Interviewer: What surface does this minibinder cover on its target, an HPr family phosphocarrier protein?

The target sequence is: MSKKSIVVTKVCEGHDNPIAELVQVACKFDSEITLESDNRKINAKSIMGIMAFNPSDGMSVDIVTKGDDEQEALVAIENFLVCE

The starting binder is: SMAARLIELFRDLVAEAGKYSISAIEEVMKSLDEFAKAFPDNKEVARTVKELKAKLEKAKKAKKAQ

Computed backbone of the complex, before any changes:
């Protein structure tokens, strides 16, 4: 299991559908991927879950991954949510 | 509408199914079932869920054949 706390920054411009794109990133990995904030926990591979979670600028999020590719999954989700 | 937005999001997600693991494809199928349950009287949702699940089954079969 890997866990990291991040603060969501501006999602990269040029993406027509950041909700679908985040779910697509999550779906590349076999690991379970959970996003947690304010006692809310959602499956990152769920479009309806991501819509309800609504990650936005300044939101504190814990990324929790569990599985064989959990480290790679965590990095990929963090990179999407913390765009430089 | 929310149903129309979710249809568009699911179509975009399924279009990339060739890049997903088999377990992730199964998670997307589960999400499609939840979508259908959230809009039980919406005929467009029912049609879309059926169409997209068929595409996901085809993608899953292609991965198992390799």
């Amino acid at each position: 299991m890997s866990k990291k706390s991040i603060v969501v920054t501006k999602v990269c411009e040029g993406h027509d559908n950041p909700i679908a794109e985040l779910v697509q990133v999550a779906c590349k990995f076999d690991s379970e991927i959970t996003l947690e904030s304010d006692n809310r926990k959602i499956n990152a591979k769920s479009i309806m879950g991501i819509m309800a979670f609504n990650p936005s600028d300044g939101m504190s999020v814990d990324i929790v991954t569990k599985g064989d590719d959990e480290q790679e999954a965590l990095v990929a989700i963090e990179n999407f949510l913390v765009c430089e | 509408s929310m149903a129309a937005r979710l249809i568009e999001l699911f179509r975009d997600l399924v279009a990339e199914a060739g890049k997903y693991s088999i377990s992730a494809i199964e998670e997307v199928m589960k999400s499609l079932d939840e979508f259908a349950k959230a809009f039980p009287d919406n005929k467009e949702v029912a049609r879309t869920v059926k169409e997209l699940k068929a595409k996901l089954e085809k993608a899953k079969k292609a991965k198992k054949a390799q």

Designer: It covers a mostly helical face and the adjoining loops. The binder's first helix lies across target V23, Q24, I47, M48 and M51, while its loop and second helix reach target C27, D30, N43 and K45. Every structure and binding outcome here is computed, not measured.

Interviewer: Each step mutates the current lead, initially the starting binder. Where does L6S land?

Designer: Below it, in predicted binding. In the first helix, L6 rests against target M48 and M51. Serine hardly reaches them, and binder M2 also loses target M51, so the cost is probably lost hydrophobic packing.

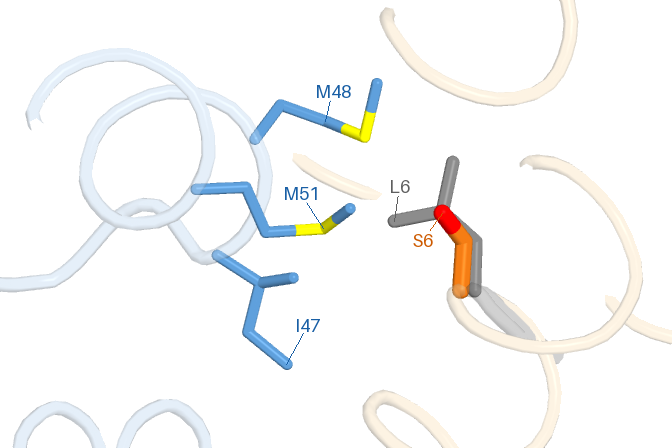
L6S beside target I47, M48 and M51, with the old side chain gray, the new one orange and target residues blue. The close-ups each come from a single predicted structure, whose polar contacts are dashed; the discussion ignores those that don't recur across predictions.

Interviewer: Is D12M+K19N a tighter or a looser binder?

Designer: Far tighter, as modelled, and it becomes the current lead. Methionine trades aspartate's hydrogen bond to target N17 for packing against target N17 and A20, keeping the backbone bond to target Q24. Binder A24 gains contact with target K45, while position 19 only grazes target K28 either way. The new packing is a plausible cause, but neither mutation is tested alone.

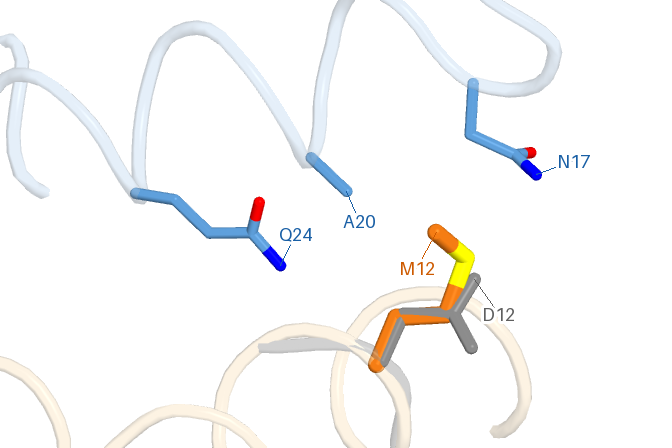
D12M with target N17, A20 and Q24.

Interviewer: Does E16D+Y20L hurt binding?

Designer: Yes, severely, in the prediction. The loop residue Y20 lies against target Q24 and C27, whereas E16 only brushes that glutamine. The variant cannot be placed reliably, so its contacts are unknown and the blame cannot be divided.

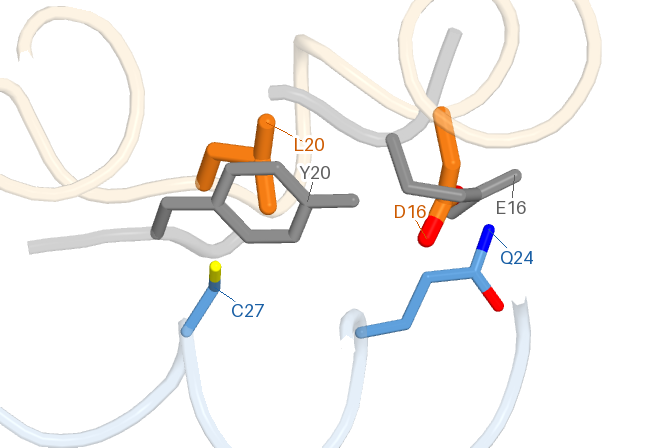
E16D+Y20L with target Q24 and C27.

Interviewer: How does F10L+E34R compare with the current lead?

Designer: It is predicted to fall below it. Leucine keeps phenylalanine's contact with target I47, and arginine in the second helix merely skims target S46 and M48. These contacts don't explain the drop.

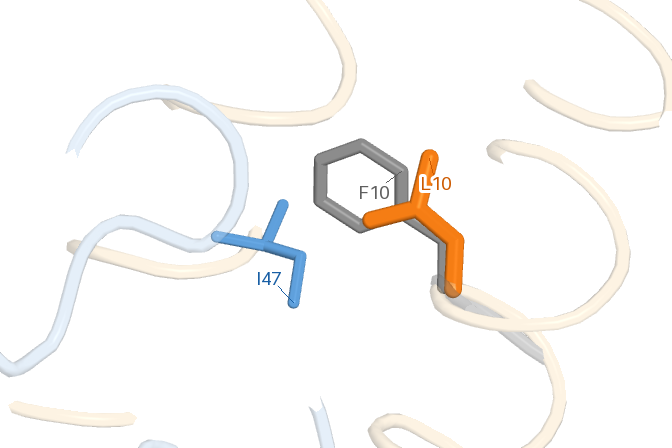
F10L with target I47.

Interviewer: Does L9W+E27H bind more tightly or more loosely?

Designer: Far more loosely, by prediction. Tryptophan keeps leucine's contacts with target N17, I47 and M51, adding target I19 and A20 and a hydrogen bond to that asparagine. But histidine loses glutamate's bond to target N43, and binder L13, Y20 and S21 each give up contact. The bulky ring may unsettle its neighbours, though either mutation could contribute.

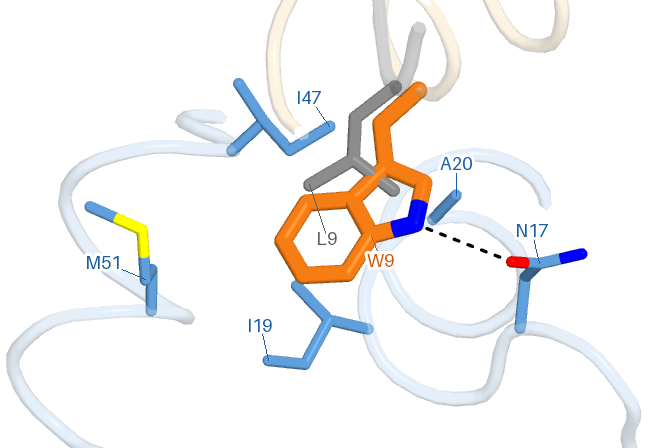
L9W with target N17, I19, A20, I47 and M51.

Interviewer: Does Y20K harm binding?

Designer: Yes, the predicted loss is large. Tyrosine's packing on target Q24 and C27 gives way to a complex with no dependable arrangement. Together with the leucine variant, this suggests that the aromatic ring helps seat the loop.

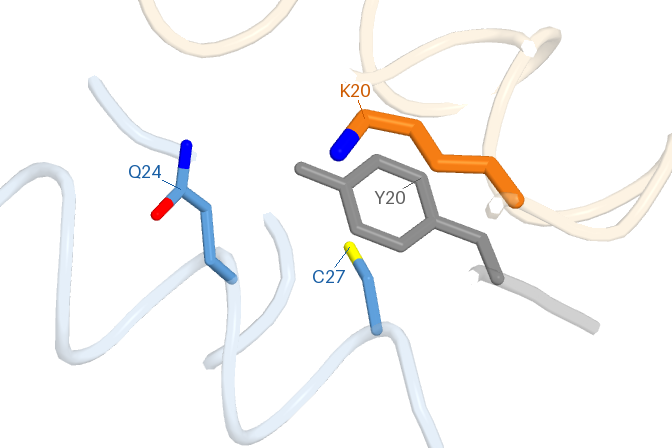
Y20K with target Q24 and C27.

Interviewer: Where does E27K land?

Designer: Below the current lead in computed binding. This second-helix position still touches target K45 but loses its hydrogen bond to target N43. Placing a positive charge beside that lysine probably adds to the cost.

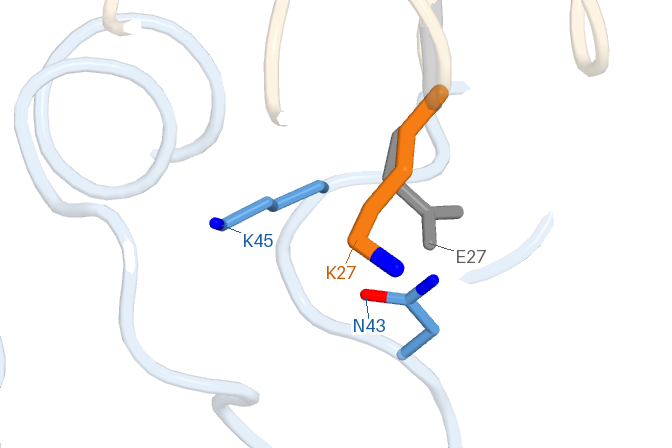
E27K with target N43 and K45.

Interviewer: Is F10M+L13R tighter or looser?

Designer: Much looser, as predicted. In the current lead, F10 meets target I47, and L13 nestles among target V23, Q24 and I47. The variant has no trustworthy pose. Burying arginine in that largely nonpolar patch is a likely problem, although its effect isn't isolated.

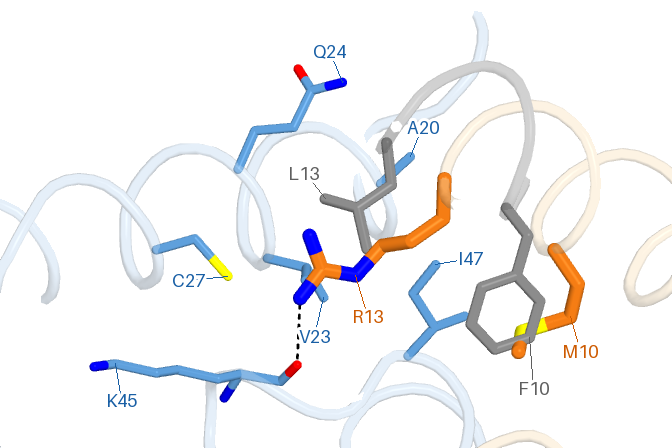
F10M+L13R with target A20, V23, Q24, C27, K45 and I47.

Interviewer: Does L6W hurt?

Designer: Yes, modelled binding weakens. Tryptophan keeps target M48 and M51 and adds target I47, but binder M2, L9 and M12 lose target M51, I47 and A20, respectively. With serine also worse, this site seems to suit a medium-sized hydrophobic residue.

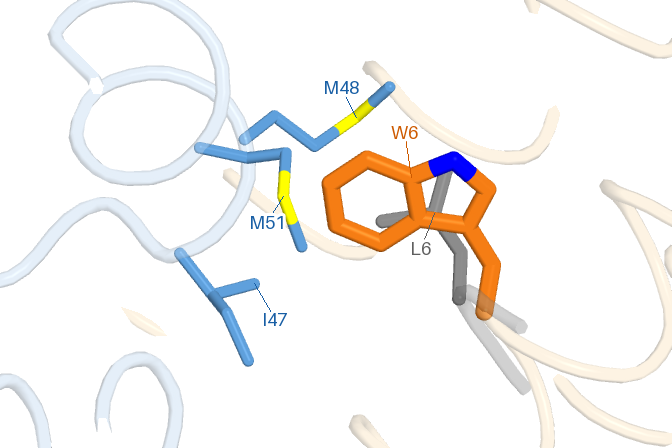
L6W with target I47, M48 and M51.

Interviewer: Where does L9D rank?

Designer: Lower in predicted affinity. Aspartate keeps target I47 and reaches target A20 but leaves target N17 and M51, and binder S21 loses hydrogen bonds to the target backbone. A carboxylate probably fits poorly beside such nonpolar side chains.

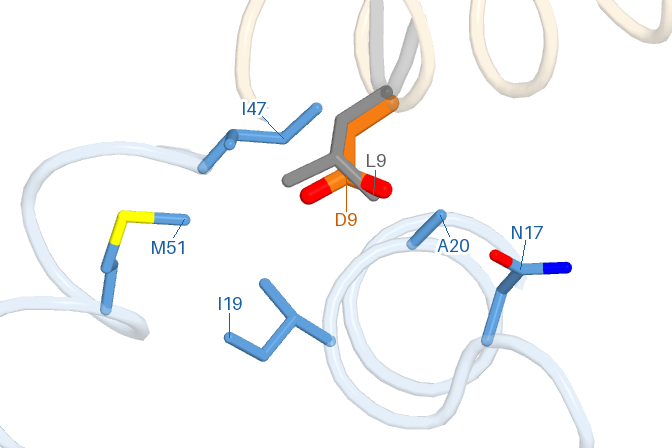
L9D with target N17, I19, A20, I47 and M51.

Interviewer: Does L9M+S31W tighten or loosen binding?

Designer: It is expected to loosen it. Methionine retains leucine's partners and adds target I19. In the second helix, tryptophan leans on target N43 and S46, where serine made little contact. The added contacts leave the decline unexplained.

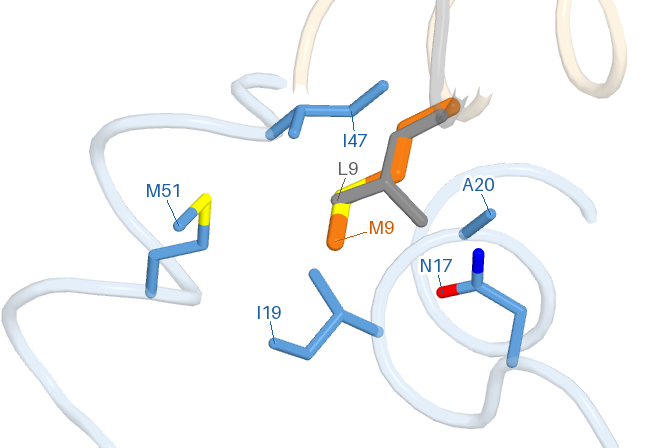
L9M with target N17, I19, A20, I47 and M51.

Interviewer: Is F10Y harmful?

Designer: No, predicted binding is essentially unchanged. Both rings sit against target I47, so the extra hydroxyl appears to be tolerated. The current lead keeps phenylalanine.

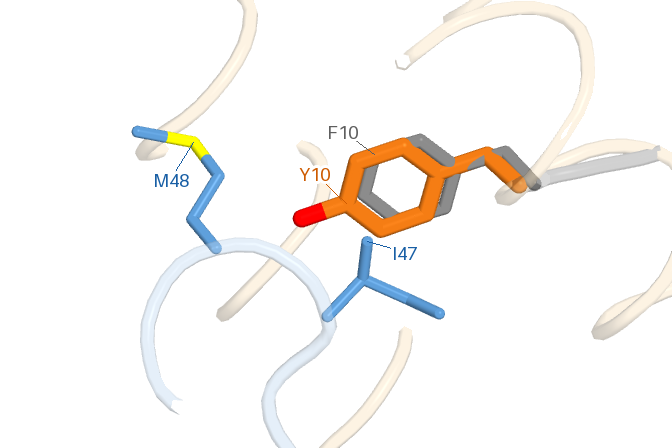
F10Y with target I47 and M48.

Interviewer: Where does M12L+E27D land?

Designer: Below the current lead, as computed. Leucine preserves methionine's contacts, but aspartate loses the hydrogen bond to target N43 and scarcely reaches target K45. Since the charge is retained, length may matter at position 27, though M12L could share the cost.

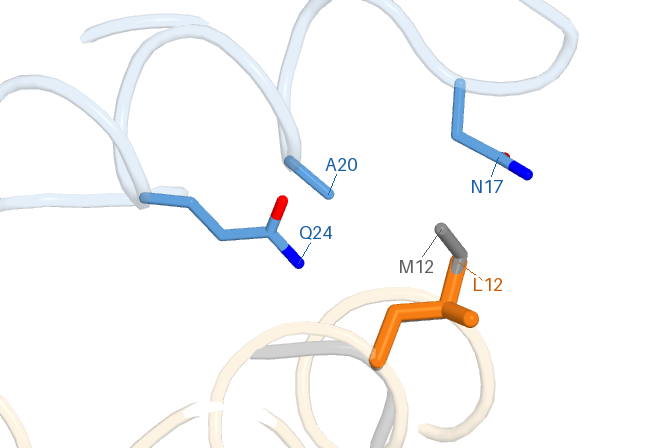
M12L with target N17, A20 and Q24.

Interviewer: Is E34L tighter or looser?

Designer: Neither; predicted affinity roughly matches the current lead, which stays. Both side chains only graze target M48, suggesting a peripheral position.

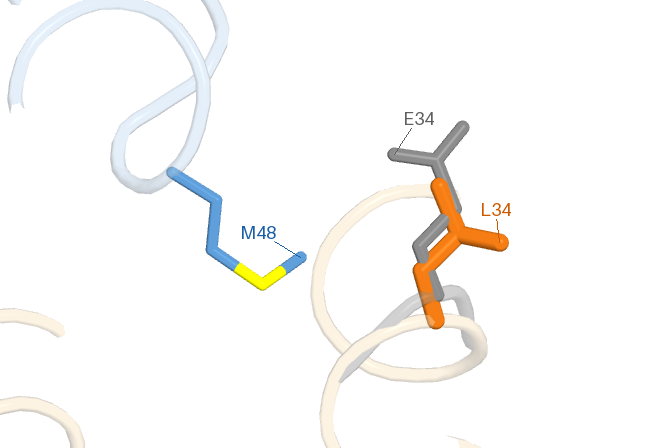
E34L with target M48.

Interviewer: Does A24G hurt binding?

Designer: No, it is predicted to help, and it joins the current lead. Alanine in the second helix presses on target C27 and K45, which glycine hardly touches. However, binder L13 gains target A20, and binder S21 gains packing on target F29 and a hydrogen bond to the backbone of target C27. Binder L9 loses target N17, and S21 its bond to target D30. Removing the methyl may let the nearby loop settle closer.

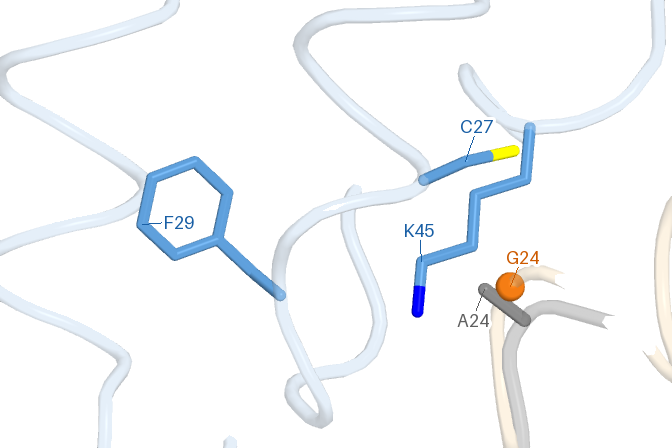
A24G with target C27, F29 and K45.

Interviewer: Where does F10W+M12F stand against that lead?

Designer: Below it, in the prediction. Tryptophan still meets target I47, and phenylalanine adds packing on target E21 and Q24. Binder L9 regains target N17 but loses target I47, binder R5 loses its bond to target N17, and binder M2 leaves target M51. The larger rings may displace the first helix.

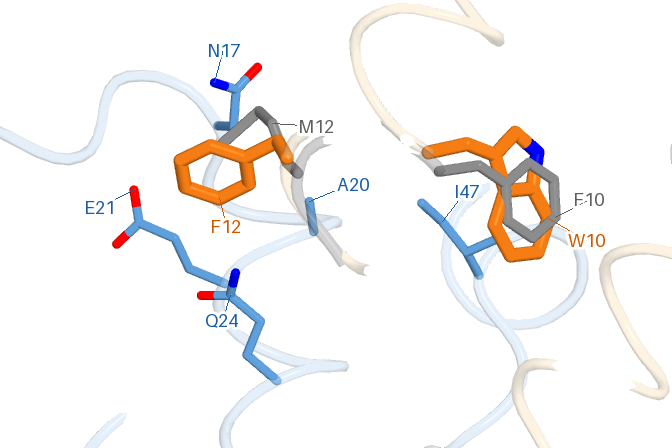
F10W+M12F with target N17, A20, E21, Q24 and I47.

Interviewer: Is S31E a tighter or a looser binder?

Designer: Neither, with about the same modelled affinity, so it isn't carried forward. Where serine barely reaches, glutamate packs closely and hydrogen bonds to target S46 and the backbone of target I47 and M48. Binder L13 loses target A20, however. That loss and the cost of stripping water from a charge may cancel the gain.

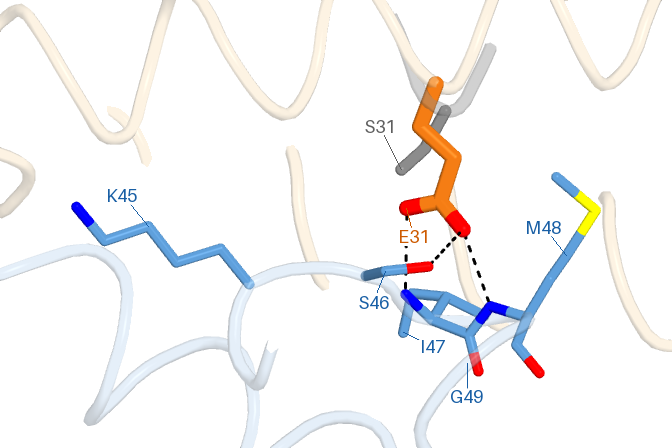
S31E with target K45, S46, I47, M48 and G49.

Interviewer: Which design ranks best overall?

Designer: The one carrying D12M+K19N+A24G, with a confidently modelled interface and far better predicted binding than the start.

Its sequence is: SMAARLIELFRMLVAEAGNYSISGIEEVMKSLDEFAKAFPDNKEVARTVKELKAKLEKAKKAKKAQ

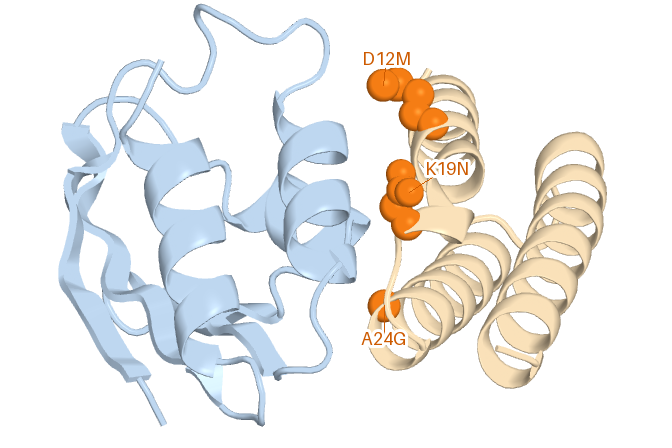
The final complex, with the target pale blue, the binder pale orange and the side chains changed by D12M+K19N+A24G as orange spheres.

Interviewer: What does this target want from a binder?

Designer: The predictions favor a hydrophobic face on the first helix: leucines at 6, 9 and 13, with phenylalanine or tyrosine at 10, covering target V23, I47, M48 and M51. They favor methionine at 12 against target N17 and A20, though it arrives together with N19. Further along the binder, they favor tyrosine at 20 against target Q24 and C27, serine at 21 bonding to the target backbone, glycine at 24, and glutamate at 27 reaching target N43 and K45.

They disfavor variants that put charge at 9 or 13, serine at 6, or tryptophan on that hydrophobic face, and those that replace Y20 or E27. Extra contacts alone are a poor guide, so judge each side chain also by whether its neighbours keep theirs.